The target is a helix-turn-helix transcriptional regulator from Pseudomonadota.

Target sequence: MAKSYQIDDCPVARTLDLIGERWTLLLLRDLLLHGPRRFQDFQASLPGVAPNTLSARLKTMEDNGLVRREMYSERPPRLEYVLTDKGKSLGPVVKAMREWGSKHR

Starting antibody Fv, with heavy (HC) and light (LC) chains each numbered sequentially: VH: EVQLVESGGGLIQPGGSLRLSCVVSGFTVSSYDMSWIRQAPGKGLEWVSVIYISGSIYYADSVKGRFTISRDSSQNTLYLQMNSLRAEDTAVYYCARYYSYFGAWGQGTLVTVSS VL: DIQMTQSPSPLSASVGDRVTITCQASQDVALGFNWYQQKPGKAPKLLIHDIDLLAAGVPSRFSGSGSGTDFTFTISSLQPEDIATYYCQQGYNLPITFGGGTKVEIK

Computed backbone of the complex, before any changes:
């Protein structure tokens, strides 16, 4: 685990270690709504994110098993990010955030 | 107020070409994913093409190589260039604003491909 | 391609009835699942997006539920103005696909 809150046996803290960095939940939302996405699709969706920050977030998500890269074109070779089963299992978390956000403010 | 207005439909012979236009207002055409959806008379909905904010473009297999989606921000218009038209392309063509769902639709323009 | 199978089609019900339409996707579509209403001669109208979130202005008698591959659309008390064809749609994976539609009629 790259980041730890040093809290004994806290499921919320374990979850935050995977998705608690800025932008990560928005990247998950895009993937949960739109399926496979290219780097430039994320840049268009999140115009405030710096390219090196986006790259770091996607790498962390990949290292944590939430996304993988897949080839969608061989000529020329082109890659896109796809949710793993583990990544898809965060759907209810993102949905709850959207429901709460819709009701407040 | 968000509005989408399609035009350019009509009667055309097989093998012909048409260009559909969708003038949008209440938002900028390049700031949202945009899509064309069609519906043959008495039939269901069929997705045709999407252009993402990023500029990435995708087509249904049934229209690949024959149809081209594009947008022009200066005229706030989405286009569908339809070439090599076939009888099975006969449908009402809708433009829609897309974000995993089609939240705003035009009223459609009819394309009839018949001898 | 993700196939979307709706049932029943068609459906007849009385005013005031609870109406239930199901839709099965051939693969997991995560949150990319939506419902539309289309009245004759009109464009489709979004009713529900992200499985169960009502679009703006949609009456609370409409609801959605489900997850993964199995989804349900419900009208809690059918009104005369609810006569329409209802479509499910997934936007999770390309090609974007719709169900075959369910025509709801008053008997």
């Amino acid at each position: 685990m790259a980041k730890s809150y040093q809290i004994d046996d806290c499921p919320v803290a374990r979850t935050l270690d995977l998705i608690g960095e800025r932008w990560t939940l928005l990247l998950l939302r895009d993937l949960l709504l739109h399926g496979p996405r290219r780097f430039q699709d994320f840049q268009a969706s999140l115009p405030g994110v710096a390219p090196n920050t986006l790259s770091a977030r996607l790498k962390t998500m990949e290292d944590n098993g939430l996304v993988r890269r897949e080839m969608y074109s061989e000529r020329p070779p082109r890659l896109e990010y796809v949710l793993t089963d583990k990544g898809k299992s965060l759907g209810p978390v993102v949905k709850a955030m959207r429901e709460w956000g819709s009701k407040h403010r | 107020e968000v509005q989408l207005v399609e035009s350019g439909g009509g009667l055309i012979q097989p093998g012909g070409s048409l260009r559909l236009s969708c003038v949008v207002s209440g938002f900028t055409v390049s700031s949202y994913d945009m899509s064309w959806i069609r519906q043959a008379p008495g039939k269901g909905l069929e997705w045709v093409s999407v252009i993402y904010i990023s500029g990435s473009i995708y087509y249904a297999d049934s229209v690949k190589g024959r149809f081209t989606i594009s947008r022009d921000s200066s005229q706030n218009t989405l286009y569908l260039q339809m070439n090599s038209l076939r009888a099975e392309d006969t449908a009402v063509y809708y433009c829609a604003r897309y974000y995993s769902y089609f939240g705003a639709w035009g009223q459609g323009t009819l394309v009839t491909v018949s001898s | 391609d993700i196939q979307m199978t709706q049932s029943p089609s068609p459906l007849s019900a009385s005013v005031g009835d609870r109406v239930t339409i199901t839709c099965q996707a051939s693969q997991d579509v995560a949150l990319g699942f939506n419902w539309y209403q289309q009245k004759p001669g009109k464009a489709p109208k979004l009713l529900i997006h992200d499985i169960d979130l009502l679009a703006a202005g949609v009456p609370s008698r409409f609801s959605g539920s489900g997850s993964g591959t199995d989804f349900t659309f419900t009208i809690s008390s059918l009104q005369p103005e609810d006569i329409a064809t209802y479509y499910c749609q997934q936007g999770y994976n390309l090609p974007i696909t719709f169900g075959g539609g369910t025509k709801v009629e008053i008997k």

All structures and changes in binding described here are computed, not measured.

## Variant 1: HC I53E, LC A30V and LC D52Y

With HC I53E, LC A30V and LC D52Y, the binder likely ranks below its parent, the starting design. In the parent, HC I53 and LC A30 rest against target A44 and L32, and LC D52 forms a salt bridge with target K95. Tyrosine cannot keep that charge pair, but the variant has no reliable modelled placement, so the cause is uncertain.

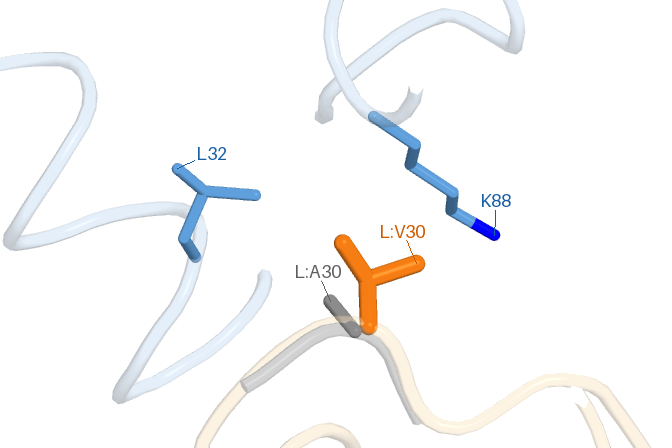
LC A30V overlaid on the parent's pose near target L32 and K88, with the old side chain gray, the new one orange and target residues blue. Throughout, dashed lines are the polar contacts of just the one model drawn; the discussion ignores those that don't recur across predictions.

## Variant 2: LC D50V

The LC D50V variant is set against the parent, and its predicted binding is superior. This CDR-L2 position trades a salt bridge with target R98 for nonpolar contact with target L33 and R98, while HC Y99 loses its hydrogen bond to target R29. Covering the leucine and the arginine's hydrocarbon stem may be worth more here than pairing charges. This variant becomes the parent.

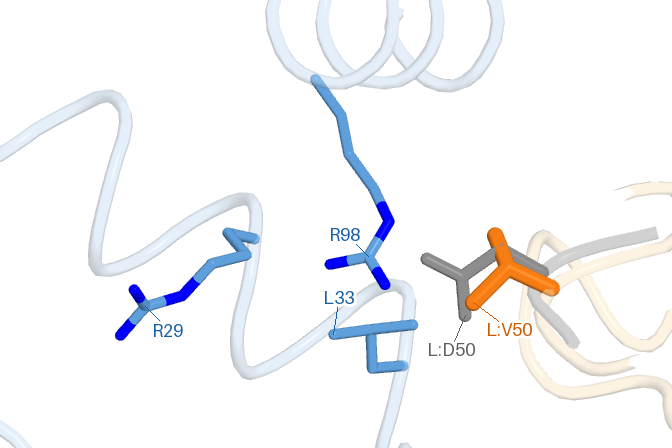
LC D50V with target R29, L33 and R98.

## Variant 3: LC L53E

Computed for LC L53E: much tighter binding to the target. Leucine merely leans on target R98, whereas glutamate forms salt bridges with both K95 and R98 on the same helix. An acid seems well placed between these basic side chains. LC D28 and N93 also gain contact with target K88 and P36, respectively. The replacement is carried forward.

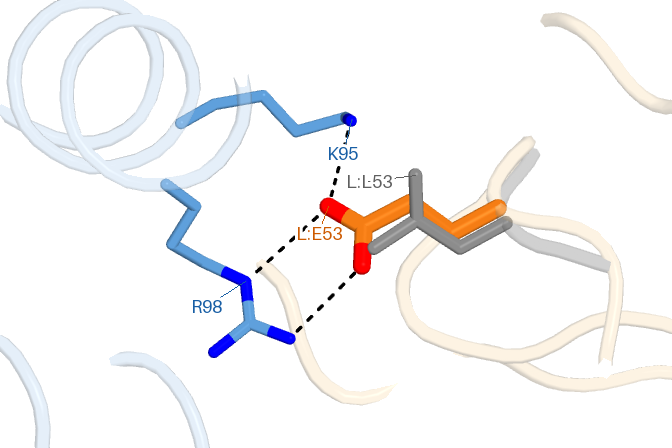
LC L53E with target K95 and R98.

## Variant 4: HC S54A

Under HC S54A, the interface is expected to become neither stronger nor weaker. Removing this CDR-H2 hydroxyl costs a hydrogen bond to target D41, though contact with target Q40 remains. The bond apparently adds little, perhaps because water can substitute for it. The parent is kept.

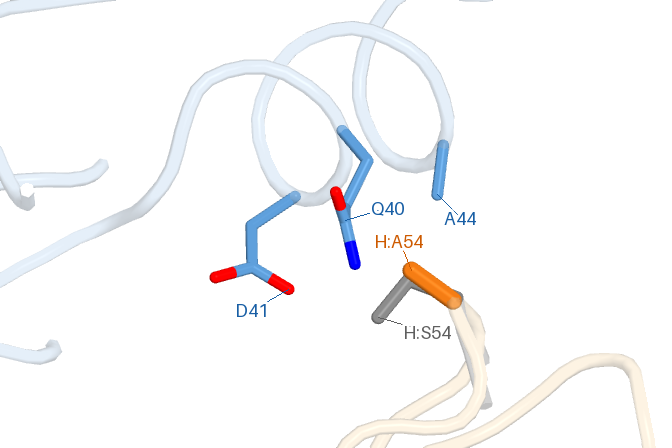
HC S54A with target Q40, D41 and A44.

## Variant 5: LC Y92F

In the LC Y92F variant, predicted recognition of the target is about the same. Both rings lie against target L32, G35 and K88, and phenylalanine also reaches L83. The main-chain hydrogen bond to target G35 survives, suggesting that the ring and backbone do the work at this CDR-L3 position. The parent retains tyrosine.

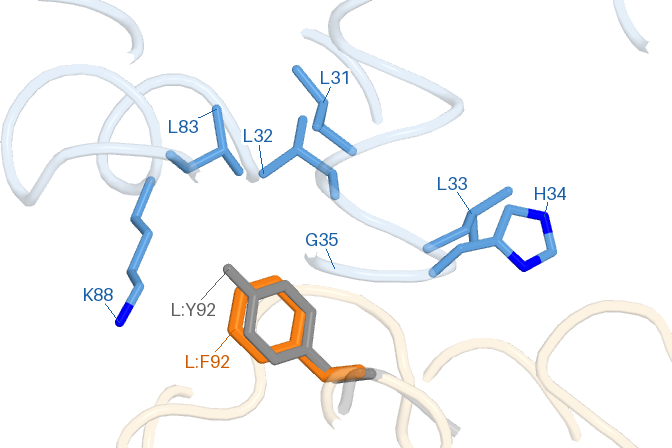
LC Y92F with target L32, G35, L83 and K88.

## Variant 6: LC G32E

With LC G32E, the binder likely ranks far below the parent. This CDR-L1 glycine only grazes target L32 and L33. Glutamate probably brings too much bulk and charge next to those leucines, although the variant cannot be placed reliably enough to show this. Glycine stays.

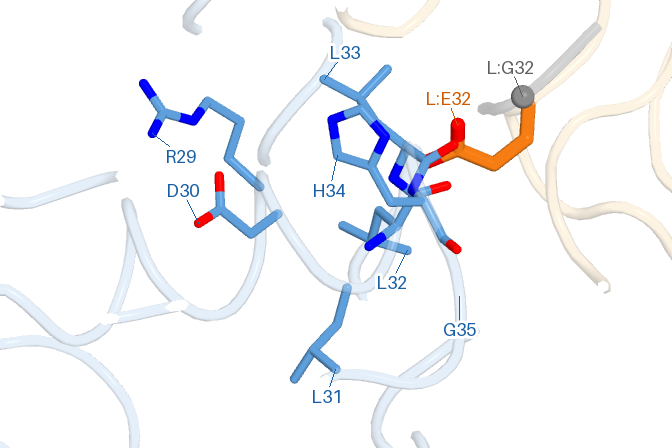
LC G32E overlaid on the parent's pose beside target L32 and L33.

## Variant 7: HC Y52E, HC S100F and LC Y92F

The variant combining HC Y52E, HC S100F and LC Y92F is indistinguishable from the parent in predicted binding. HC Y52 only brushes target R37 and D41; glutamate pairs with R37 but sits near the like charge of D41. In CDR-H3, F100 gives up serine's hydrogen bond to the target L33 backbone and spreads over target R29, D30, L33 and H34, while HC Y99 loses contact with L33 and H34. LC F92 keeps tyrosine's contacts. Gains and losses may cancel, and the parent is kept.

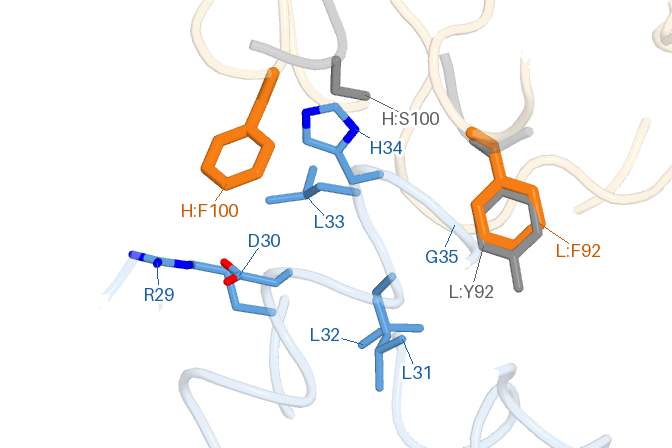
LC Y92F and HC S100F with target R29 through G35.

## Variant 8: HC S100D

Computed for HC S100D: weaker binding to the target. Aspartate gains a salt bridge with target R29 but loses the hydrogen bond to the target L33 backbone, and HC Y99 again loses contact with target L33 and H34. The charge pair seemingly fails to repay these losses, so serine stays.

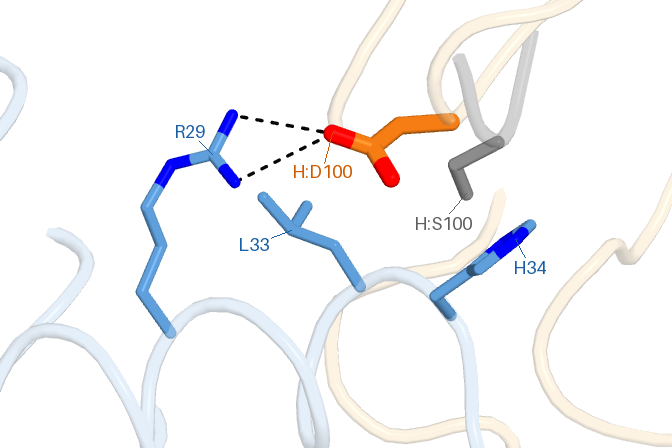
HC S100D with target R29, L33 and H34.

## Variant 9: HC S100N

Under HC S100N, the interface is expected to weaken. Asparagine touches target L33 and H34 without making serine's hydrogen bond, and HC Y99 loses contact with L33. Aspartate's charge is therefore probably not the whole problem: both residues give up the bond without covering as much surface as phenylalanine. The parent is unchanged.

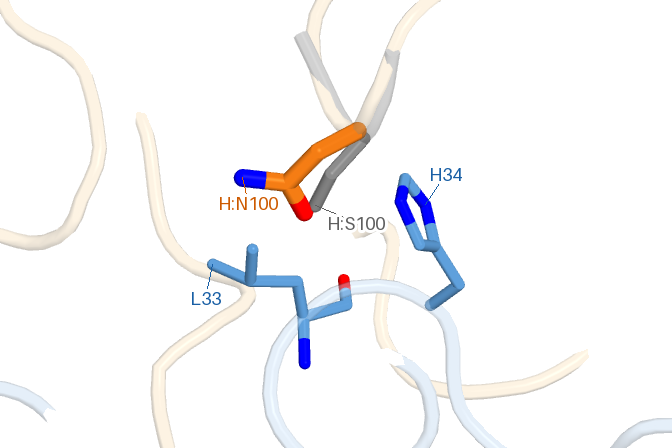
HC S100N with target L33 and H34.

## Variant 10: HC I53Q, LC V29I and LC G91S

In the variant with HC I53Q, LC V29I and LC G91S, predicted recognition is poorer. HC Q53 still meets target A44, and LC I29, like valine, hardly reaches target L32. LC S91 adds a hydrogen bond to the target L33 backbone, but HC Y99 loses contact with L33 and LC Y92 with L32. The added bulk may disturb neighbouring packing, though no single replacement can be blamed. None is kept.

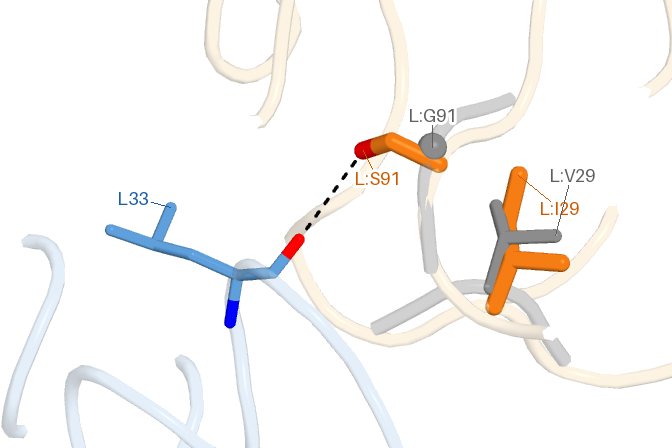
LC G91S and LC V29I with target L33.

## Variant 11: HC Y52E, HC Y98R and HC S100F

With HC Y52E, Y98R and S100F, the binder likely ranks above the parent. E52 and F100 repeat their contacts from variant 7. HC R98, like the tyrosine it replaces, only skims target H34, but HC D33 now hydrogen-bonds to that histidine and LC L31 reaches target L33. The comparison with variant 7 hints at an indirect role for HC R98, although it is never tested alone and the two variants also differ at LC 92. All three replacements enter the new parent.

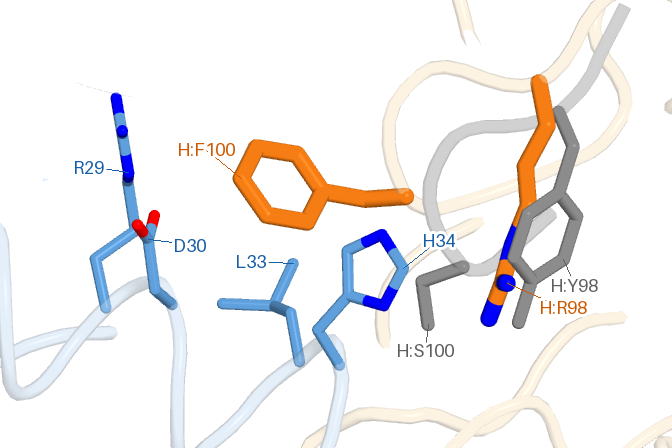
HC S100F and HC Y98R with target R29, D30, L33 and H34.

## Variant 12: HC Y58D

The HC Y58D variant is set against this parent, and its predicted binding is essentially equal. Tyrosine hydrogen-bonds to target R38, whereas the shorter aspartate makes no lasting contact. HC S54 regains contact with target Q40. The bond to R38 appears dispensable, but the parent is kept.

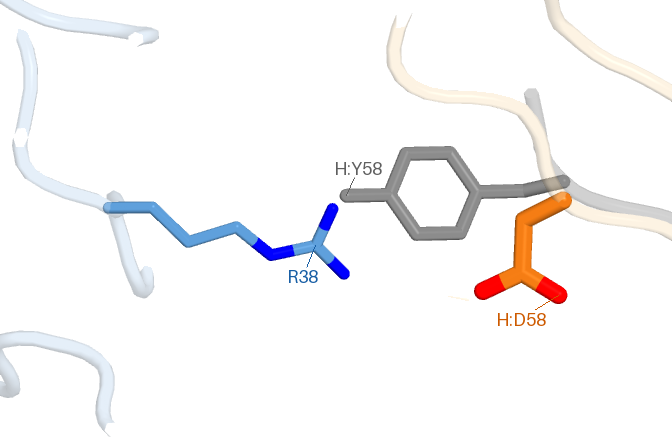
HC Y58D with target R38.

## Variant 13: LC D28Y, LC L31V and LC G91A

Computed for LC D28Y, L31V and G91A: much weaker binding. LC Y28 turns a marginal contact with target K88 into packing and a hydrogen bond to its backbone. LC V31, however, lacks leucine's contacts with target V94 and K95 and its main-chain hydrogen bond to target L32. LC A91 makes only glancing contact, and LC A30 and Y92 both lose target L32. Loosening around that leucine is a plausible cause, though the replacements cannot be separated. The parent stays.

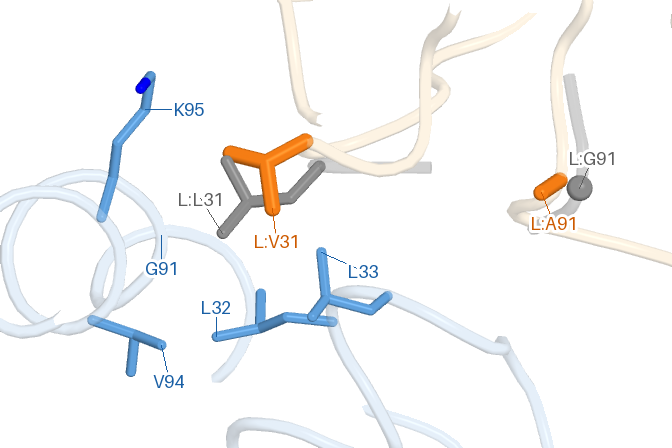
LC L31V and LC G91A with target L32, L33, G91, V94 and K95.

## Variant 14: LC G91Y

Under LC G91Y, the interface is expected to become much weaker. Despite its size, tyrosine touches target L33 and H34 as lightly as glycine does, while HC D33 loses its bond to H34 and LC L31 loses contact with target G91. The ring may unsettle the surrounding loops, so glycine is retained.

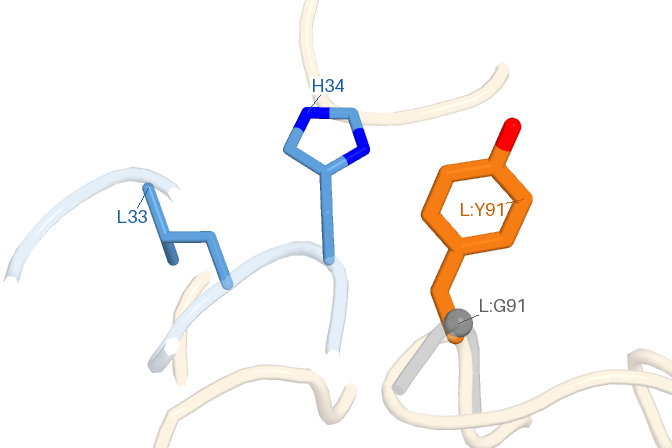
LC G91Y with target L33 and H34.

## Variant 15: HC E52D, HC I53D and LC G91S

In the variant with HC E52D, HC I53D and LC G91S, predicted recognition is far poorer. The salt bridge at HC 52 moves from target R37 to R38, HC D53 largely loses isoleucine's contact with target A44, and LC S91 scarcely meets target L33 and H34. Adjacent acids near target D41 may be unfavorable, as may the loss of glycine, but neither effect is isolated. The parent stands.

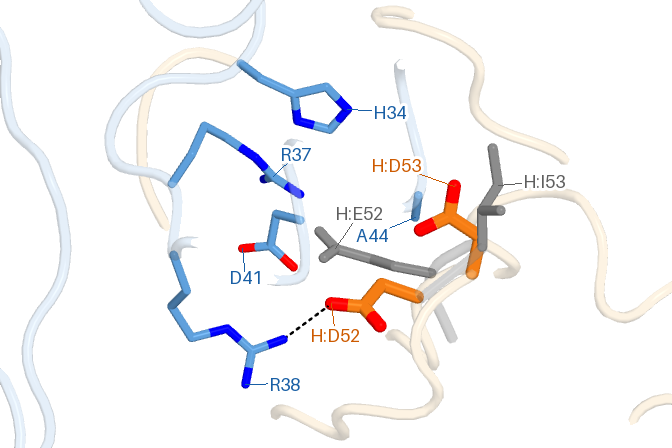
HC E52D and HC I53D with target H34, R37, R38, D41 and A44.

## What the target favors

The best design is variant 11, which carries LC D50V and L53E with HC Y52E, Y98R and S100F. It is predicted to bind far better than the starting design.

Final sequence: VH: EVQLVESGGGLIQPGGSLRLSCVVSGFTVSSYDMSWIRQAPGKGLEWVSVIEISGSIYYADSVKGRFTISRDSSQNTLYLQMNSLRAEDTAVYYCARRYFYFGAWGQGTLVTVSS VL: DIQMTQSPSPLSASVGDRVTITCQASQDVALGFNWYQQKPGKAPKLLIHVIDELAAGVPSRFSGSGSGTDFTFTISSLQPEDIATYYCQQGYNLPITFGGGTKVEIK

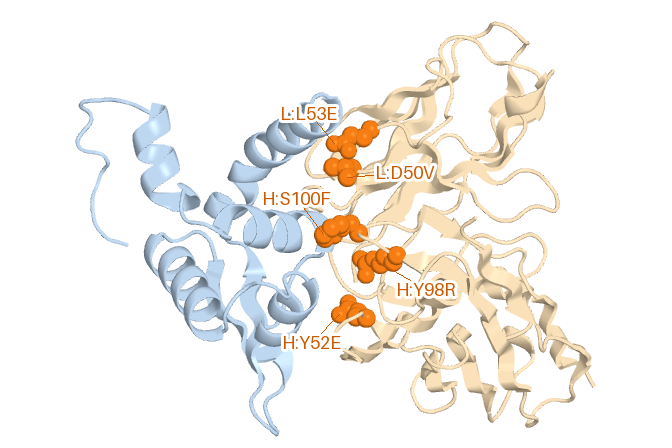
The final complex, with the target pale blue, the binder pale orange and side chains that differ from the start as orange spheres.

The predictions favor nonpolar cover over target L32 and L33, supplied by LC A30, L31, an aromatic ring at LC 92 and HC F100, along with main-chain hydrogen bonds to target L32 and G35. At target K95 and R98, they favor glutamate at LC 53 with valine at LC 50, the two replacements that help on their own. HC E52, R98 and F100 are supported only as a set. The hydrogen bonds from HC S54 and Y58 seem individually optional, as does the hydroxyl of LC Y92.

The predictions disfavor glutamate at LC 32, tyrosine at LC 91, and aspartate or asparagine at HC 100, so glycine is the safest choice at both LC positions. Shortening LC L31 or making HC I53 polar also looks risky, although that evidence comes only from combined replacements.